Substitutions in a minibinder against a DMP19 domain

A tryptophan sits among the helices of this binding site, close to an aspartate and a glycine, with other aromatic and acidic side chains around them. The target is a DNA mimic protein DMP19 C-terminal domain-containing protein from Pseudomonadota, and the binder has 63 residues in three helices.

Target sequence: MKFSDFSENEEPAFDLFNACHEIVFAGSDGNTEYLERIGSEARLVYLLWCFDGEVHNGGFDQLFFNSLGDHYLEILDGLKIIGALKSAELLEKALRWFPESGPSTNREKRWAQLEPYENNEEYESDLDELDTEFYKYEDNLAGLLHNYVRANKGAKVNA

Starting binder: MLSEEEKEEVEEVLEEAKEELEEEKGSEETIKKKAIFHHFEFFFLDVGDVNEDSFKRFLKLMR

All structures here are predictions, and every effect on binding is computed from them rather than measured. Each mutant is compared with the parent sequence, the best design so far. Substitutions are always in the binder, whose second helix lies across the site, followed by a loop and third helix near the target's H56 and N57.

The first mutant changes A to G at position 35, I to L at 36 and N to P at 51. In the parent, A35 grazes the target near W49, I36 rests on target H56, and loop residue N51 lies against target N57. Predicted affinity falls sharply. No reliable complex emerges; glycine may loosen the second helix and proline may distort the loop, but their effects cannot be separated.

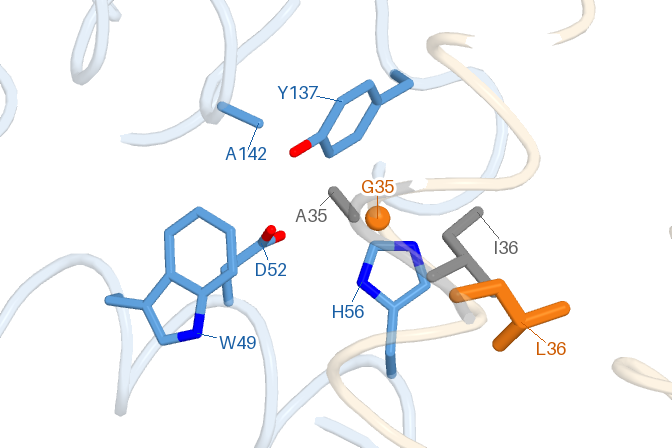
A to G at 35 and I to L at 36, overlaid on the parent's pose near target W49, D52 and H56, with old side chains gray, new ones orange and target residues blue. The close-ups each come from a single predicted structure, whose polar contacts are dashed; the description keeps to bonds found in a majority of the models.

The next changes K to I at position 32, K to D at 34 and D to Q at 49. K32 lies on target Y137 and hydrogen-bonds to the Y135 backbone, K34 forms a salt bridge with target E10, and D49 brushes target N57. The combination is predicted to be very harmful. The binder has no dependable placement, perhaps because aspartate brings negative charge toward target E10 and E11.

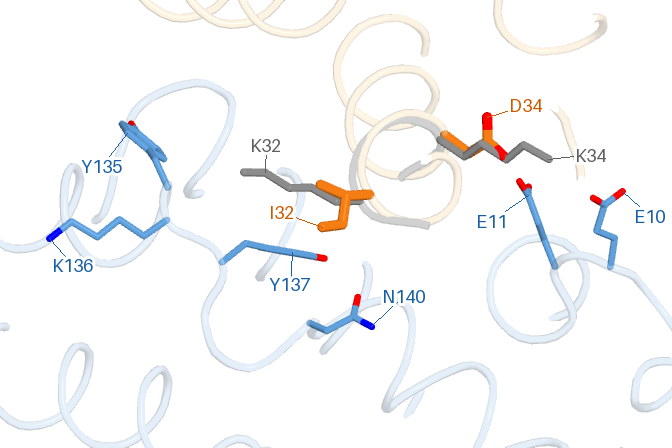
K to I at 32 and K to D at 34, with target E10, E11, Y135 and Y137.

Another mutant changes I to Q at position 31, K to Y at 32 and H to L at 38. Alongside K32, I31 covers target A142, while H38 hydrogen-bonds to target E11 and nestles against F14 and W49. This is expected to reduce affinity greatly. The binding mode is unresolved, though leucine cannot supply histidine's hydrogen bond and glutamine is a polar replacement for a hydrophobic contact.

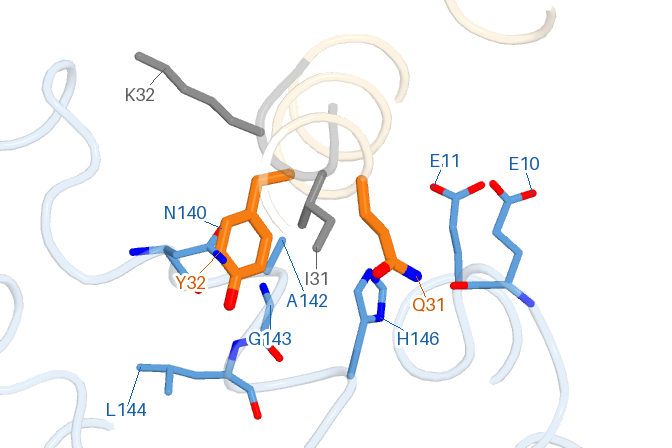
K to Y at 32 and I to Q at 31, overlaid on the parent's pose near target N140, A142 and H146.

Now K becomes R at position 34, opposite target E10, and R becomes I at 57. From the third helix, R57 lies against target Y135 and hydrogen-bonds to it and to the H56 backbone. Predicted affinity falls. R34 keeps the salt bridge, whereas I57 retains the packing without the hydrogen bonds, making position 57 the likelier cause.

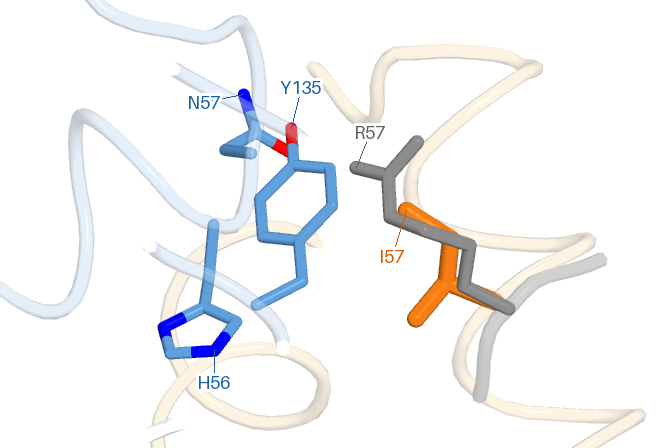
R to I at 57, with target H56, N57 and Y135.

A further mutant pairs K to V at position 32, beside target Y137, with H to F at 39. H39 fits against target W49, D52 and G53 and hydrogen-bonds to D52. A large loss of affinity is predicted. No convincing pose is found. Phenylalanine would leave the aspartate without its partner, although the short valine may also contribute.

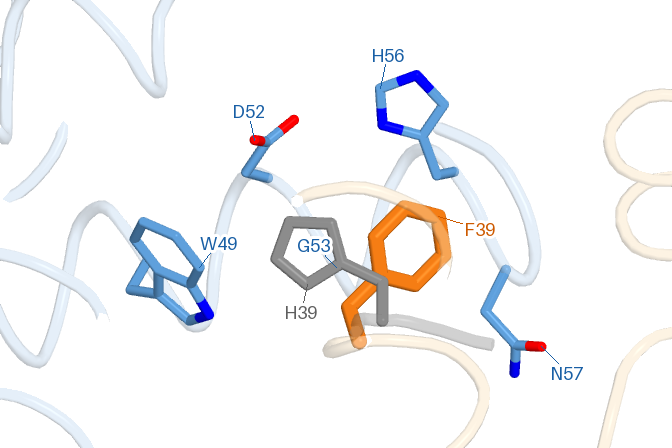
H to F at 39, with target W49, D52 and G53.

Next come E to Q at position 28 and F to W at 42. E28 only skims target N140, and F42 leans on target F17 and H21. The pair is predicted to be harmless, with no gain to justify keeping it. Both new residues have the same partners as before, suggesting that the larger ring fits but adds little.

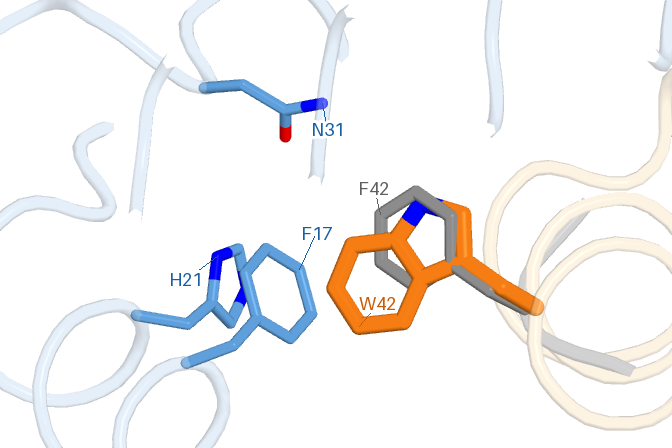
F to W at 42, with target F17 and H21.

The following mutant changes F to W at position 43, D to S at 49 and N to T at 51. F43 covers target G53, E54 and N57, and the two loop residues also border N57. These substitutions are expected to enhance affinity, and all enter the parent sequence. W43 extends to target Q62 and hydrogen-bonds to the G53 backbone, which phenylalanine, lacking a ring NH, cannot do. S49 still only brushes target N57, but T51 and binder S54 now hydrogen-bond to it. Ring and loop may share the credit.

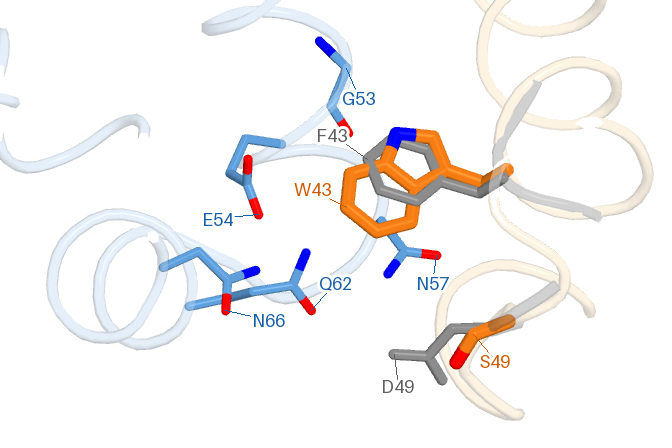
F to W at 43 and D to S at 49, with target G53, E54, N57 and Q62.

On this parent, K becomes Y at position 32, S becomes A at 54 and K becomes E at 60. K32 lies on target Y137, S54 hydrogen-bonds to target N57, and K60 has no stable partner. Predicted affinity is about unchanged, so the parent stands. Y32 keeps the packing and bonds to the target's Y135 backbone. A54 loses its hydrogen bond, but the binder's S49 backbone gains one to N57, possibly compensating. The tyrosine's fit suggests that positions 31 and 38 were behind the earlier loss that included it.

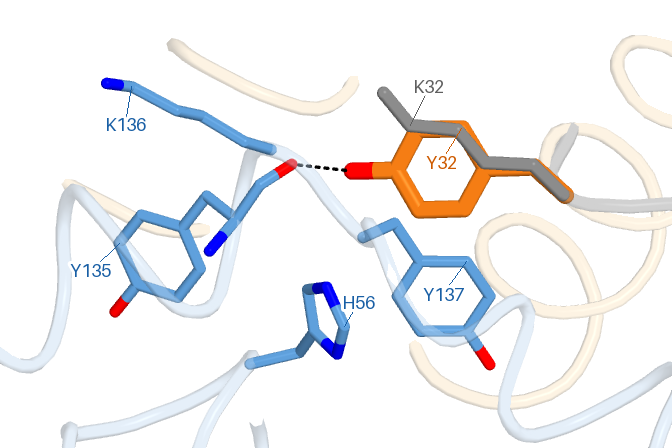
K to Y at 32, with target Y135, K136 and Y137.

Another combination changes K to I at position 32, H to Y at 39 and R to I at 57, residues that meet target Y137, D52 and Y135, respectively. Predicted affinity drops steeply. The complex cannot be modelled with confidence. Tyrosine, like phenylalanine, may be too bulky for the histidine's niche, but both accompanying substitutions have also appeared in unfavorable mutants.

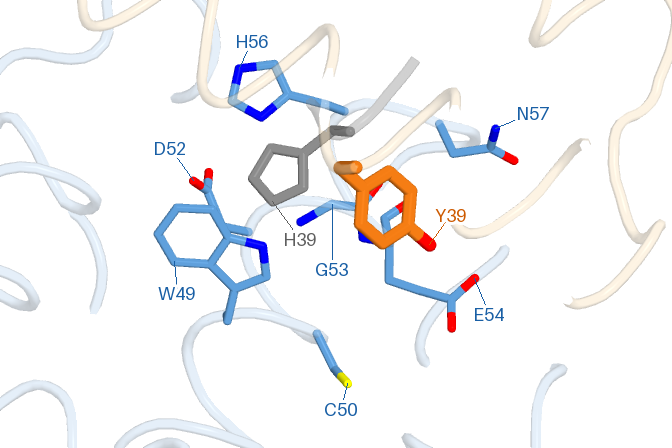
H to Y at 39, with target W49, D52, G53 and H56.

The next mutant changes V to Q at position 50 and R to M at 57. V50 lightly touches target N57 from the loop, while R57 bridges target H56 and Y135. The pair is predicted to be strongly harmful. Q50 has no lasting contact, M57 scarcely reaches Y135, and the binder's W43 slips off target G53 and Q62. Methionine, like isoleucine, lacks arginine's hydrogen-bond donors, which may help hold this end of the binder in place.

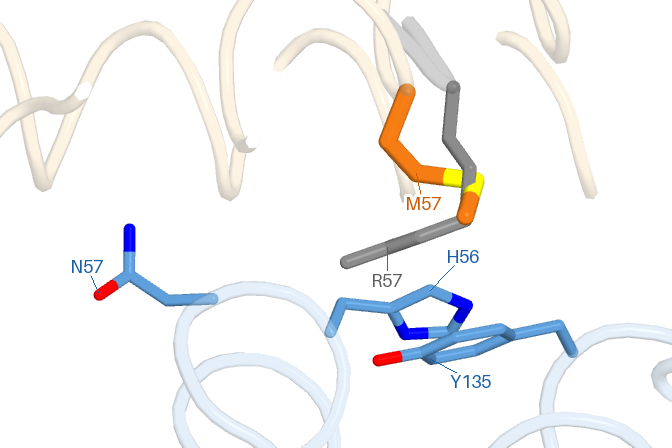
R to M at 57, with target H56, N57 and Y135.

Within the second helix, I becomes Y at position 36, H becomes M at 38 and W becomes S at 43. The original residues rest on target H56, the patch around W49, and the stretch from G53 to Q62, respectively. This is expected to reduce affinity severely. No trustworthy arrangement results, plausibly because two well-seated rings disappear together.

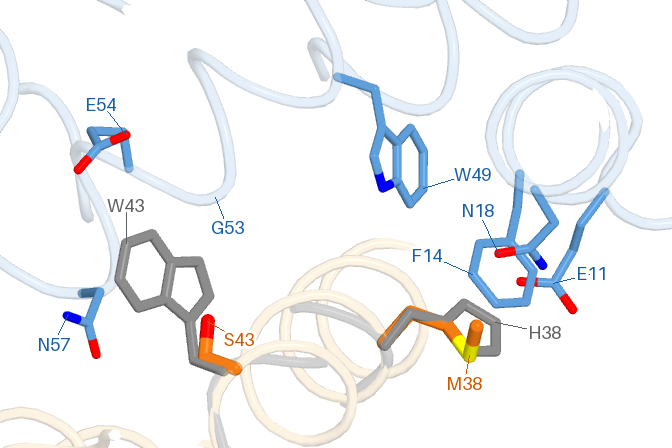
H to M at 38 and W to S at 43, overlaid on the parent's pose near target E11, F14, W49 and G53.

A different mutant changes E to R at position 28, K to V at 34 and I to V at 36, which lie by target N140, E10 and H56, respectively. Predicted affinity declines. R28 packs against N140 and bonds to the target's E138 backbone, and V36 still meets H56. However, V34 cannot form the salt bridge, and binder T51 leaves target N57. These losses probably outweigh the gains.

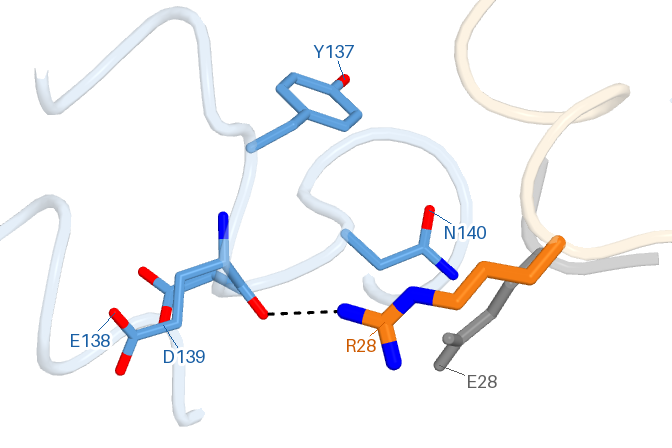
E to R at 28, with target E138 and N140.

Next, E becomes K at positions 20 and 52, and S becomes A at 54. Neither glutamate has a steady partner on the target, while S54 hydrogen-bonds to its N57. The set is predicted to be helpful and is carried forward. A54 still packs against N57, and the binder's S49 backbone again bonds to it. The lysines make no persistent contact, so any benefit from them may come from weaker long-range repulsion between two acidic proteins.

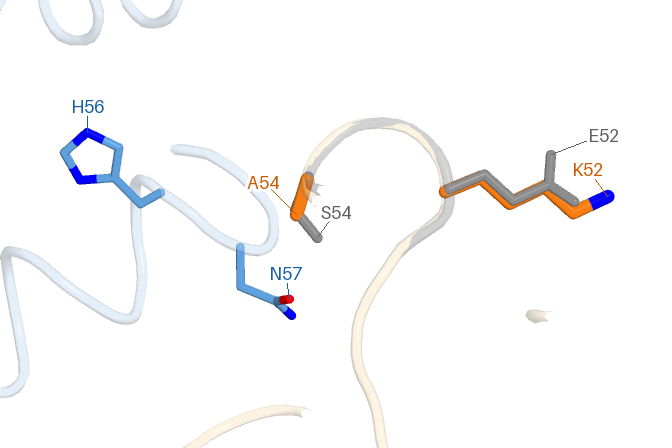
S to A at 54 and E to K at 52, with target H56 and N57.

The following mutant changes G to E at position 26 and E to P at 28. G26 lies in a loop without a regular target contact, and E28 skims target N140 from the start of the second helix. Predicted affinity rises, and both join the parent sequence. The P28 backbone hydrogen-bonds to N140; proline often suits a helix's first turn and may steady it. E26 sits near the like-charged target E10, so its contacts do not explain the gain.

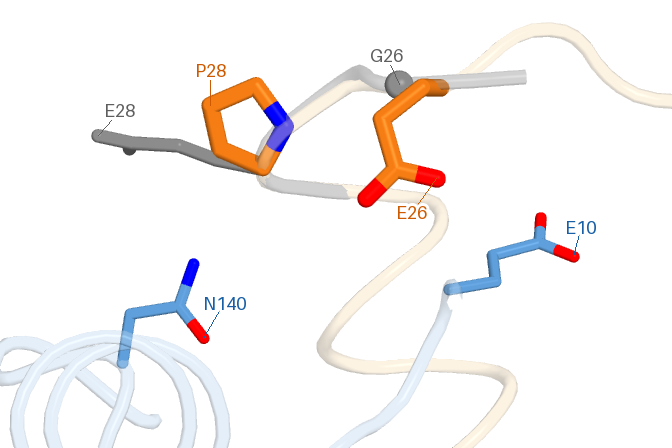
E to P at 28 and G to E at 26, with target E10 and N140.

Now K becomes R at position 32, A becomes V at 35 and A becomes S at 54. K32 lies on target Y137, A35 grazes target W49, D52, Y137 and A142, and A54 rests on target N57. The mutant is predicted to be very harmful. R32 stays on Y137 and S54 only brushes N57. V35 presses against Y137 and A142, while binder P28, I31 and K34 lose their links to target N140, A142 and E10. The branched valine may wedge the helix away from the surface.

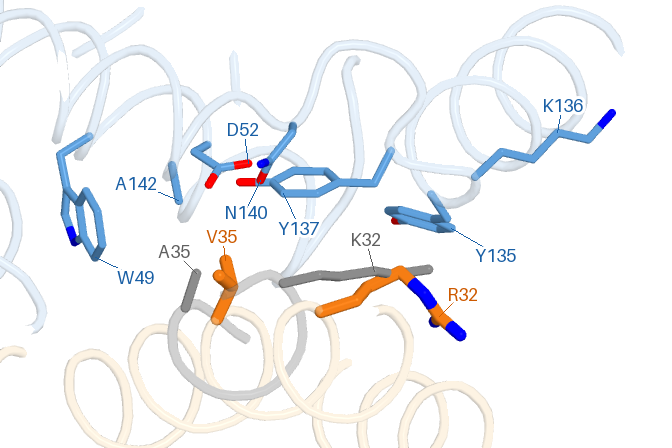
K to R at 32 and A to V at 35, with target W49, Y137, N140 and A142.

Another mutant changes I to L at position 36, against target H56, and K to E at 60, which has no stable contact. It is expected to reduce affinity. L36 still meets H56 and E60 remains unpaired, so the contacts offer no clear explanation. Since E60 appeared earlier without a net penalty, leucine's shape is a tentative suspect.

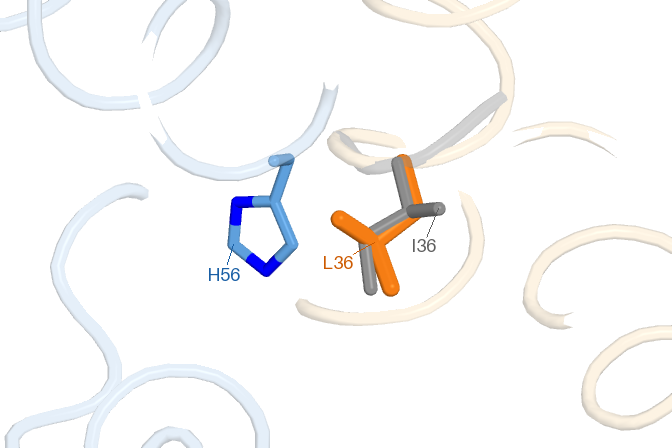
I to L at 36, with target H56.

The best design retains K20, E26, P28, W43, S49, T51, K52 and A54. Its interface is confidently modelled, and its predicted affinity is far higher than the starting binder's.

Final binder: MLSEEEKEEVEEVLEEAKEKLEEEKESPETIKKKAIFHHFEFWFLDVGSVTKDAFKRFLKLMR

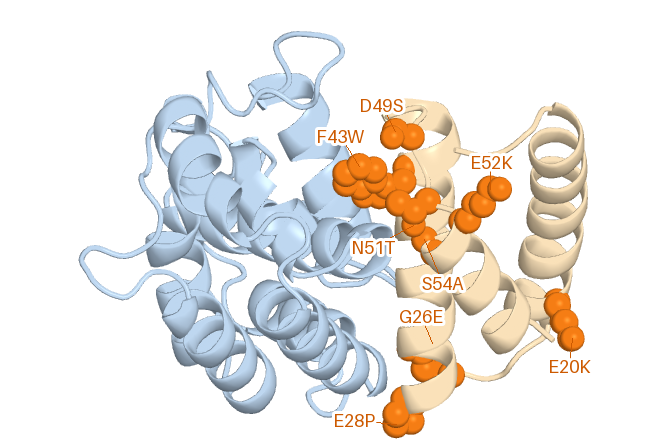
The final complex, with the target pale blue, the binder pale orange and side chains that differ from the start as orange spheres.

The predictions favor a second helix with histidines at 38 and 39, packed around target W49 and bonded to its E11 and D52. They favor a positive charge at 34 for target E10, an aromatic ring at 42 for F17 and H21, and tryptophan at 43 over G53. Isoleucines at 31 and 36 cover target A142 and H56, lysine or tyrosine at 32 lies on Y137, and alanine suits the close approach at 35. At the edges, P28 meets target N140, binder S49, T51 and A54 surround target N57, and R57 bonds to target H56 and Y135. Because substitutions came in groups, these preferences are inferences, but the predictions argue against replacing either histidine, removing the positive charge at 34, enlarging position 35 or putting a nonpolar side chain at 57.